The target is a bacterial protein with an IS200-like transposase domain, and the sequence here may be just that domain. Its site combines a helical face rich in arginine and lysine with a neighbouring strand and nearby loops.

Target sequence: MSNIPQRWHEENQWYFVTVVTFGRDPWLREEKNANLLMQCFREERKIHPFRVGALTILPDHWHCILRPLSGHLGKVIGSVKKRMWHQRREHEPKLGEI

Starting nanobody (VHH): QVKLEESGGGSVQAGGSLRLSCAASGHIGRIIESGWFRQVPGKEREGVARIDSGSGSTWYADSVRDRFTISQDNAKNTVYLQMNSLKLEDTAIYYCTLFLRRSEGQFILFDVWGQGTQVTVSS

Predicted starting complex, target first:
């Protein structure tokens, strides 16, 4: 049973993150909506620099491999989810597998 | 498989100008955004300028607005940063970056970063 966040943060390399859409809505199947998620990553990088090894977008979830350049992984992921939530005009993102 | 080659850095007196270039090579795919970041030693890396590949829309950090201009030559897969009226606080390592997109049954976004080029502004 492996808890990644603290150990991974200390090694400051790459993190793997998975987020599921609210209610398993396949909302991201539409290119327009996938583009919104990609735009959220682009906007967040202005505030918290990070590298994106891969962001893979599936209809009802997305995965990313990212490397924070400032050591703020939790803030980066939280901010992206918040931007996506506001773009979609929903109050809370669906419970994600992390 | 994508390589970025930055050039044009160096030393310049305050008030002077430099032009940075970033040439992309390899299996580039579709570029959706090009940009420049900079980092002063001991501080966090910050965004400087970016350009949307499709629309040509630009963004600049407040600290460089009206002094720096980002542009692109899509035929050469090259992005430029013209830096005018340089100040001491512009001294930093400047990094070129691209956001690339692929669509192979699913949407994939990733970035590529250059190794950085030093810009030094002296009084």
């Amino acid at each position: 049973m492996s808890n990644i966040p603290q150990r991974w943060h200390e090694e400051n390399q790459w993190y793997f993150v998975t987020v599921v859409t609210f209610g398993r809505d396949p909302w991201l199947r539409e290119e327009k909506n996938a583009n919104l998620l990609m735009q959220c990553f682009r906007e967040e990088r202005k505030i918290h620099p990070f590298r994106v090894g891969a962001l893979t977008i599936l209809p009802d979830h997305w995965h990313c491999i990212l490397r924070p350049l400032s050591g703020h992984l939790g803030k980066v992921i939280g901010s992206v989810k918040k931007r996506m939530w506001h773009q979609r005009r929903e109050h809370e993102p669906k419970l994600g597998e992390i | 498989q994508v390589k970025l080659e930055e050039s044009g850095g160096g030393s310049v007196q305050a008030g002077g100008s430099l032009r940075l270039s970033c040439a992309a090579s390899g299996h580039i795919g579709r570029i959706i955004e090009s940009g420049w970041f900079r980092q002063v030693p001991g501080k966090e890396r910050e965004g400087v300028a970016r350009i949307d590949s499709g629309s040509g829309s630009t963004w600049y950090a407040d600290s460089v607005r009206d002094r720096f201009t980002i542009s692109q030559d899509n035929a050469k897969n090259t992005v430029y940063l013209q830096m005018n009226s340089l100040k001491l606080e512009d001294t930093a390592i400047y990094y070129c970056t691209l956001f690339l997109r692929r669509s192979e049954g699913q949407f994939i976004l990733f970035d590529v970063w250059g190794q950085g080029t030093q810009v030094t502004v002296s009084s």

All structures and binding effects here come from computation, and none has been measured. Numbering runs sequentially along each chain and follows no antibody scheme. Each design makes one replacement in the incumbent, the best binder so far.

The first design changes Leu109 to Pro in the binder's CDR3. The leucine lies against target Met38 and Leu55, and its backbone hydrogen-bonds to that of Leu55. Predicted binding is far weaker, and no reliable complex emerges. Proline lacks an amide hydrogen and restricts the backbone, so it probably disrupts pairing with the target strand.

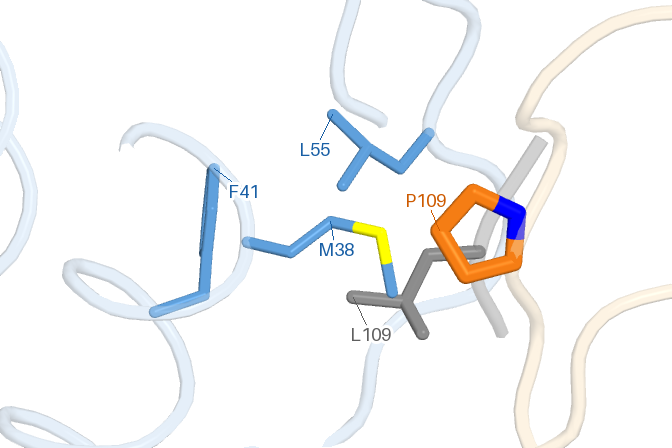
Leu109 to Pro, with the old side chain gray, the new one orange, and target Met38, Phe41 and Leu55 blue. These views use one predicted model apiece and draw its polar contacts as dashes; the description keeps to bonds found in a majority of the models.

Leu109 to Gly replaces the same leucine, with its contacts to target Met38 and Leu55. This design comes out far behind in the prediction, without a dependable pose. Glycine can still form backbone hydrogen bonds, which suggests that the position also needs a side chain to bury and a reasonably stiff backbone.

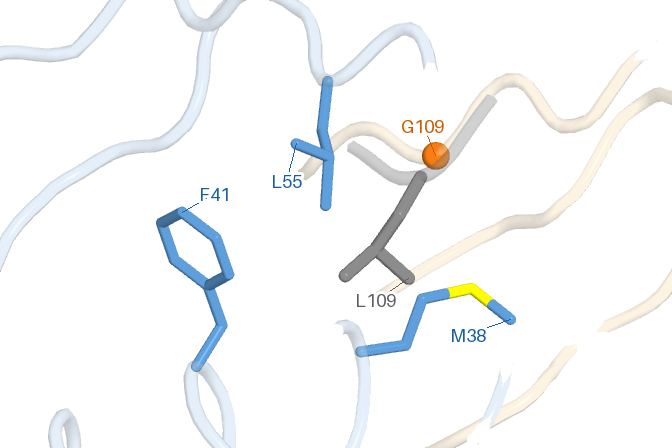
Leu109 to Gly beside target Met38, Phe41 and Leu55.

In CDR2, Trp59 to Tyr alters a ring that rests on target Lys46. Computed binding is essentially unchanged, so tryptophan stays. The tyrosine finds no lasting contact, and binder Thr97 loses its hydrogen bond to target Arg45. Neither interaction appears decisive here.

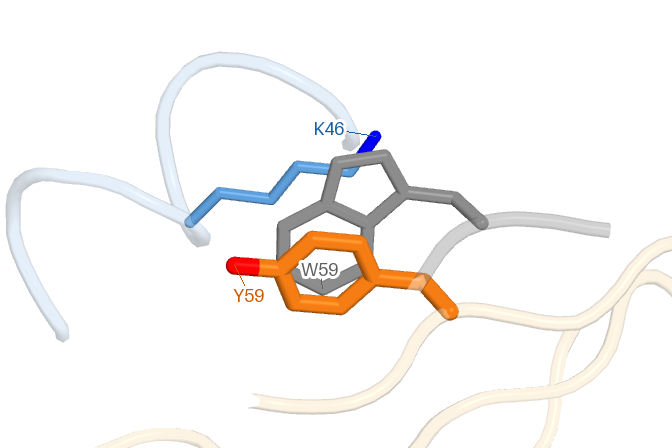
Trp59 to Tyr with target Lys46.

Gln106 to Glu changes a CDR3 residue that leans on target Leu58. The modelled interface improves, and this design becomes the incumbent. Glu106 has no consistent partner, although binder Ile32 now reaches target Met38 and binder Phe107 reaches target Asn35. Binder Phe37 leaves target Arg45, and binder Arg50 loses both a salt bridge to target Glu43 and a repulsive approach to Arg42. Extra negative charge may suit this basic site, but the contacts give no clear explanation.

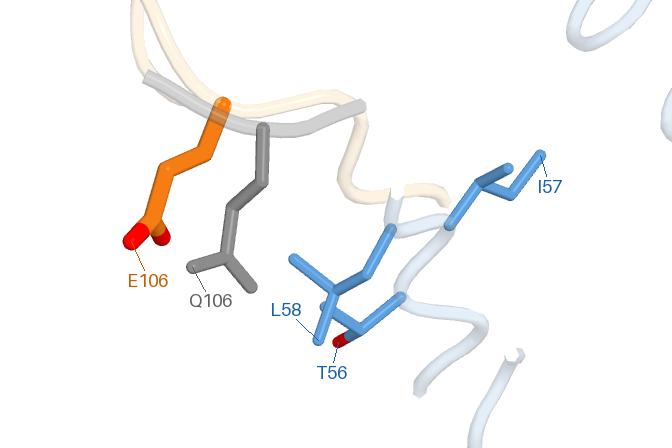
Gln106 to Glu near target Thr56, Ile57 and Leu58.

Phe99 to Tyr adds a hydroxyl to a CDR3 ring seated against target Arg42 and Val52. Computed binding goes down sharply. The tyrosine keeps those neighbours and adds target Arg45, and new salt bridges join binder Glu33 to target Arg45 and binder Asp111 to target Arg51. However, binder Ile32 comes away from target Met38 and Arg42. Perhaps the hydroxyl is costly to bury and disturbs the surrounding fit.

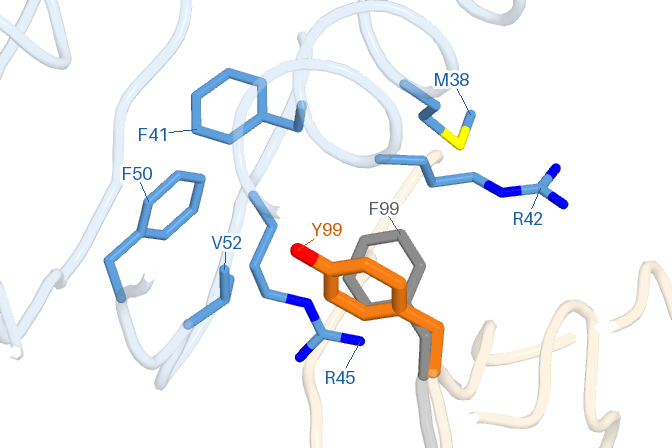
Phe99 to Tyr among target Met38, Arg42, Arg45 and Val52.

Phe110 to Val shrinks a CDR3 side chain that only grazes target Val52, Gly53 and Ala54. The replacement is computed to be unfavorable, even though valine settles against Ala54. The contacts do not account for this, but the ring may help support the loop's shape.

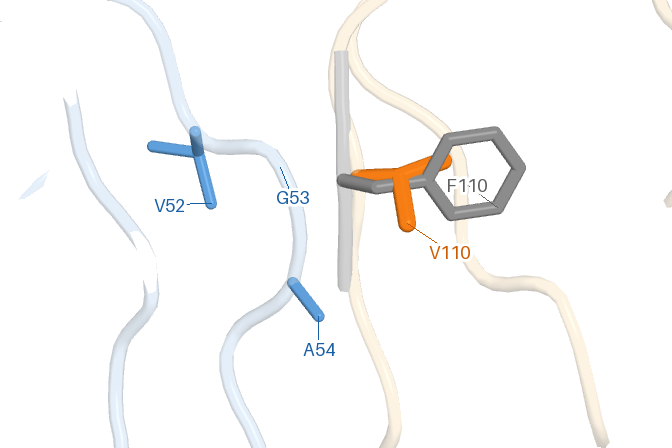
Phe110 to Val along target Val52, Gly53 and Ala54.

Leu109 to Phe puts an aromatic ring where leucine meets target Met38 and Leu55. Predicted binding is stronger, and Phe109 joins Glu106 in the incumbent. Those contacts and the backbone bond to Leu55 persist. Binder Phe99 now touches Met38 while binder Phe107 withdraws from it, and binder Arg101 loses its salt bridge to target Glu31. A larger hydrophobic group plausibly fills the space between helix and strand better, while allowing the pairing that proline would prevent.

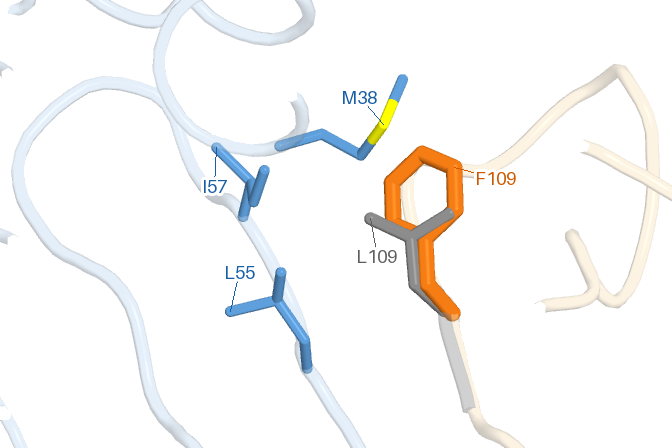
Leu109 to Phe with target Met38, Leu55 and Ile57.

Asp111 to Gln removes a charge from CDR3. The aspartate sits against target Arg45, Arg51 and Val52, forms a salt bridge with Arg45, and hydrogen-bonds to the Val52 backbone through both its side chain and its own backbone. The modelled interface deteriorates severely, and the binder cannot be placed with confidence. A longer, neutral amide probably cannot reproduce this arrangement.

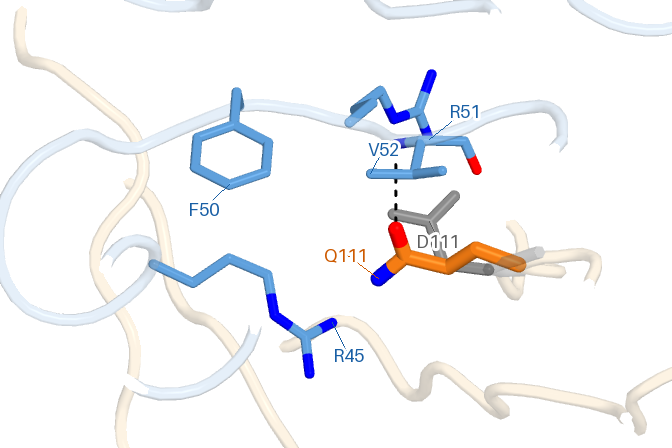
Asp111 to Gln beside target Arg45, Arg51 and Val52.

Asp52 to Phe replaces a CDR2 carboxylate that is salt-bridged to target Arg42. Predicted binding is much weaker. The ring lies against Arg42, but the charge pairing is gone, as is binder Ile32's contact with that arginine. Packing seems a poor substitute for the salt bridge.

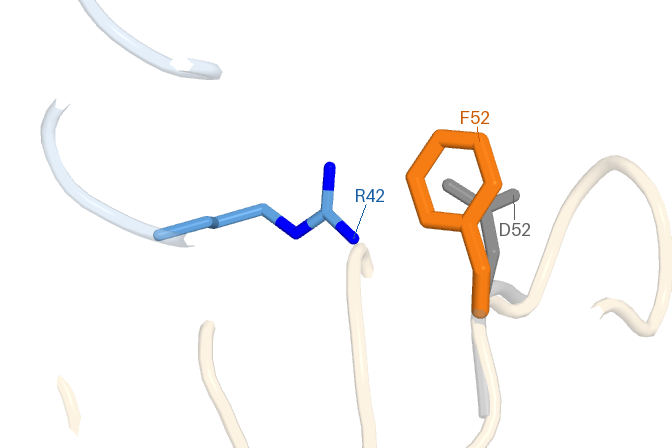
Asp52 to Phe with target Arg42.

In CDR1, Glu33 to Trp changes another residue that touches target Arg42 and pairs with its charge. The design falls far behind in the prediction and yields no trustworthy pose. Lost charge, added bulk or both could be responsible.

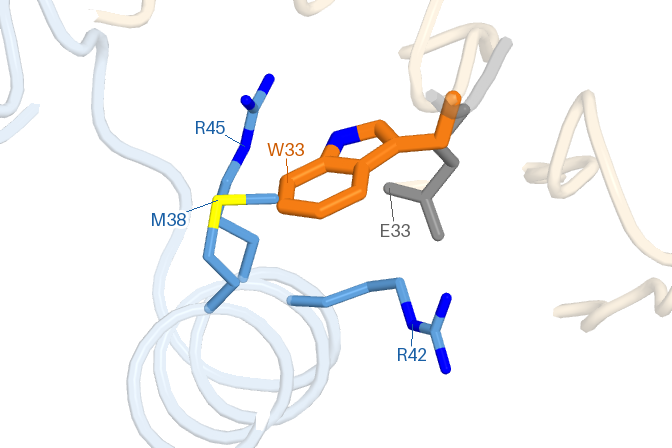
Glu33 to Trp near target Met38, Arg42 and Arg45.

Asp52 to Tyr exchanges the CDR2 salt-bridge partner of target Arg42 for a ring with a polar tip. This is computed to be strongly unfavorable. Tyrosine rests on Arg42 and hydrogen-bonds to target Glu43 and Lys46, while binder Ile32 again loses Arg42. Taken with phenylalanine, this suggests a need for a small, negative side chain that extra hydrogen bonds do not meet.

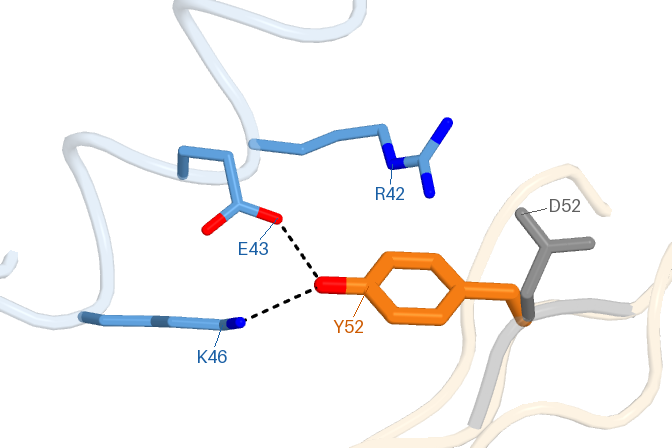
Asp52 to Tyr with target Arg42, Glu43 and Lys46.

Asp111 to Tyr places a ring where the binder's aspartate links target Arg45 and the Val52 backbone. Computed binding drops steeply, leaving no credible docked arrangement. Tyrosine has no negative charge and is probably too large for this spot.

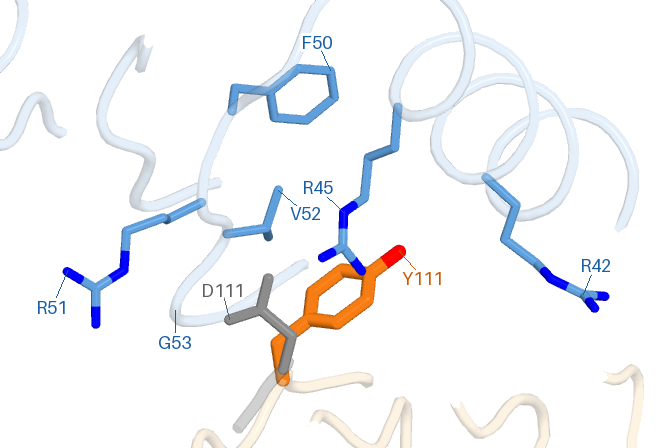
Asp111 to Tyr among target Arg42, Arg45, Arg51 and Val52.

Arg50 to Glu reverses a charge in CDR2, where the arginine touches target Lys46 and sits near the similarly positive target Arg45. The design comes out ahead in the prediction, and Glu50 is carried forward. It keeps the Lys46 contact and forms salt bridges with both residues, while binder Phe37 regains contact with target Arg45. Relieved repulsion or new attraction could explain the gain.

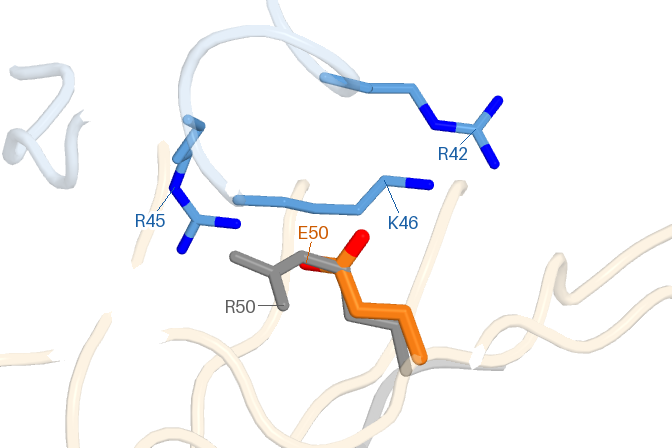
Arg50 to Glu facing target Arg42, Arg45 and Lys46.

Glu50 to Met swaps that new partner of target Arg45 and Lys46 for a neutral side chain. Predicted binding stays about level, and the incumbent keeps glutamate. Methionine still touches Lys46 but makes no salt bridges. The earlier gain therefore probably owes more to removing arginine than to pairing charges.

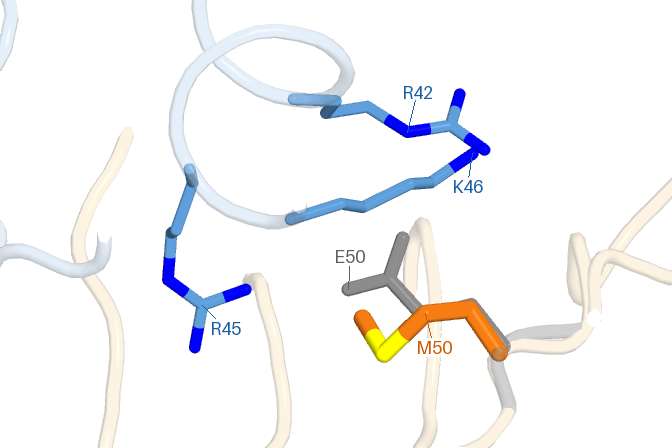
Glu50 to Met facing target Arg42, Arg45 and Lys46.

Asp111 to Met brings a flexible, nonpolar chain to the binder position that engages target Arg45, Arg51 and Val52. The modelled interface deteriorates greatly, with no convincing placement of the binder. Amide, aromatic and hydrophobic replacements all fare alike, pointing to the short carboxylate as the important feature.

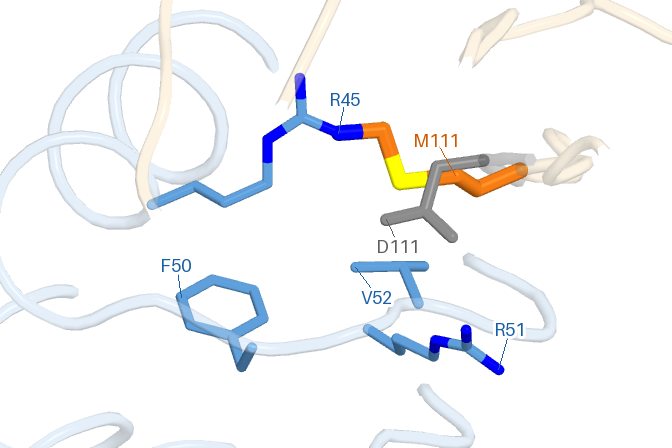
Asp111 to Met beside target Arg45, Arg51 and Val52.

Ile108 to Val trims a CDR3 side chain lying on target Thr56. Computed binding hardly moves, and isoleucine is retained. Valine touches the same threonine, so the extra methyl group seems to contribute little.

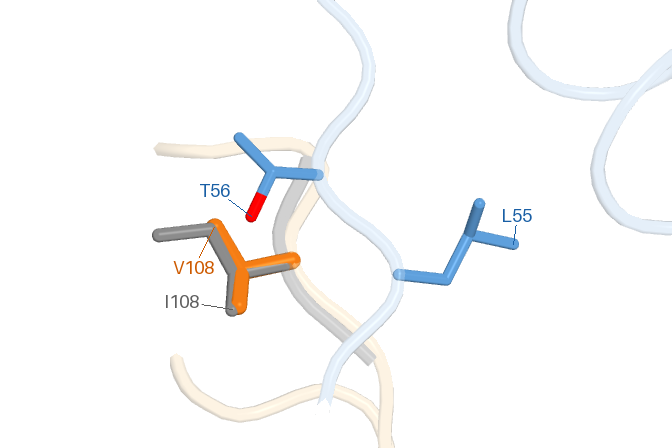
Ile108 to Val with target Leu55 and Thr56.

Ile108 to Thr makes that same neighbour of target Thr56 polar. The prediction is roughly a tie, leaving the incumbent in place. Threonine hydrogen-bonds to Thr56, while binder Phe107 loses its packing against target Ile57. The position appears to accept either polarity, at least among these beta-branched residues.

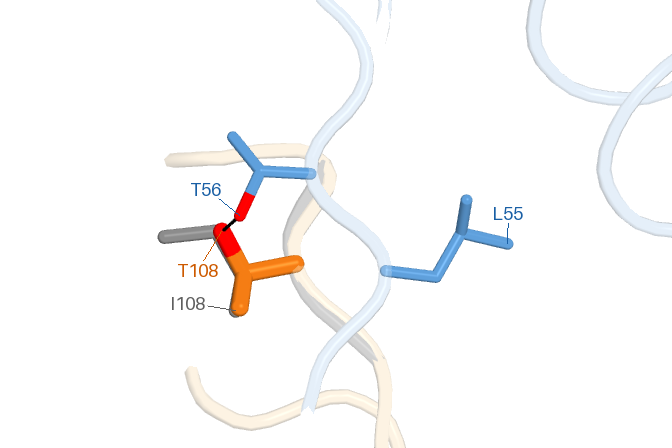
Ile108 to Thr with target Leu55 and Thr56.

Phe107 to Tyr modifies a CDR3 residue that nestles against target Glu31, Ala34 and Ile57 and pairs with the Ile57 backbone. Predicted binding is about the same, so phenylalanine remains. Tyrosine preserves these contacts and adds a hydrogen bond to Glu31, while binder Phe37 loses target Arg45. The new bond may only repay the cost of taking the hydroxyl out of water.

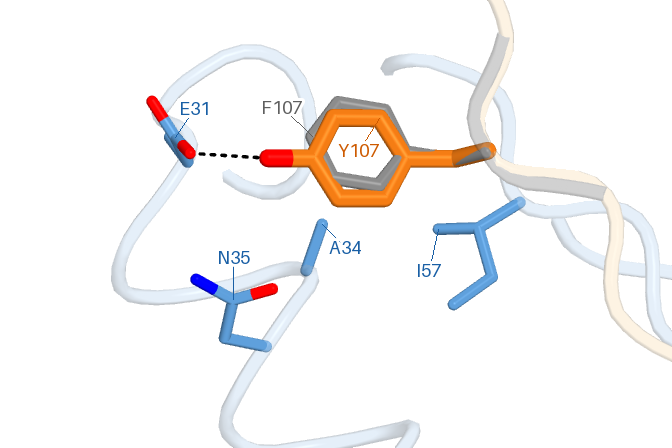
Phe107 to Tyr among target Glu31, Ala34, Asn35 and Ile57.

The best design overall combines Gln106 to Glu, Leu109 to Phe and Arg50 to Glu. Its predicted binding is far stronger than the starting nanobody's, and its interface is modelled with confidence.

Final sequence: QVKLEESGGGSVQAGGSLRLSCAASGHIGRIIESGWFRQVPGKEREGVAEIDSGSGSTWYADSVRDRFTISQDNAKNTVYLQMNSLKLEDTAIYYCTLFLRRSEGEFIFFDVWGQGTQVTVSS

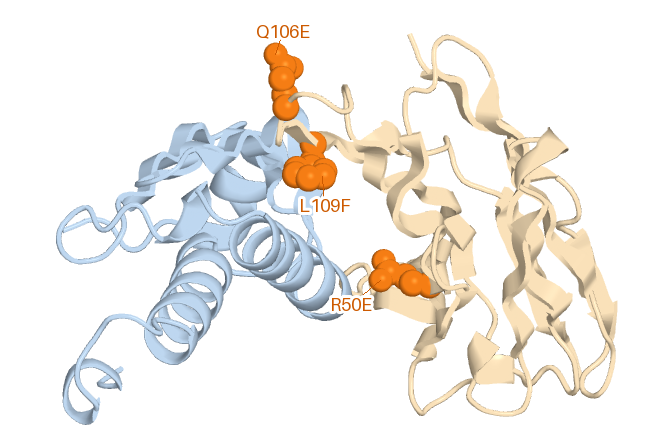
The whole final complex, with the target pale blue, the binder pale orange and the side chains that differ from the start as orange spheres.

For this target, the predictions favor a CDR3 that runs along the strand, with binder residues 107, 109 and 111 pairing with the backbones of target Ile57, Leu55 and Val52. Position 109 does best with a large hydrophobic side chain against target Met38 and Leu55, phenylalanine being the best tried. Position 111 needs aspartate, by all the evidence here, to engage target Arg45. Phenylalanine is preferred at binder positions 99 and 110, while 107 accepts phenylalanine or tyrosine, and 59 and 108 tolerate modest changes.

Across the basic helix, the predictions favor keeping binder Glu33 and Asp52 beside target Arg42, and placing glutamate or neutral methionine at binder position 50, near target Arg45 and Lys46. Glutamate is also favored at binder position 106, though it has no steady partner. The binder choices to avoid are arginine at 50, proline or glycine at 109, tyrosine at 99, valine at 110, and larger neutral residues in place of the acids at 33, 52 and 111.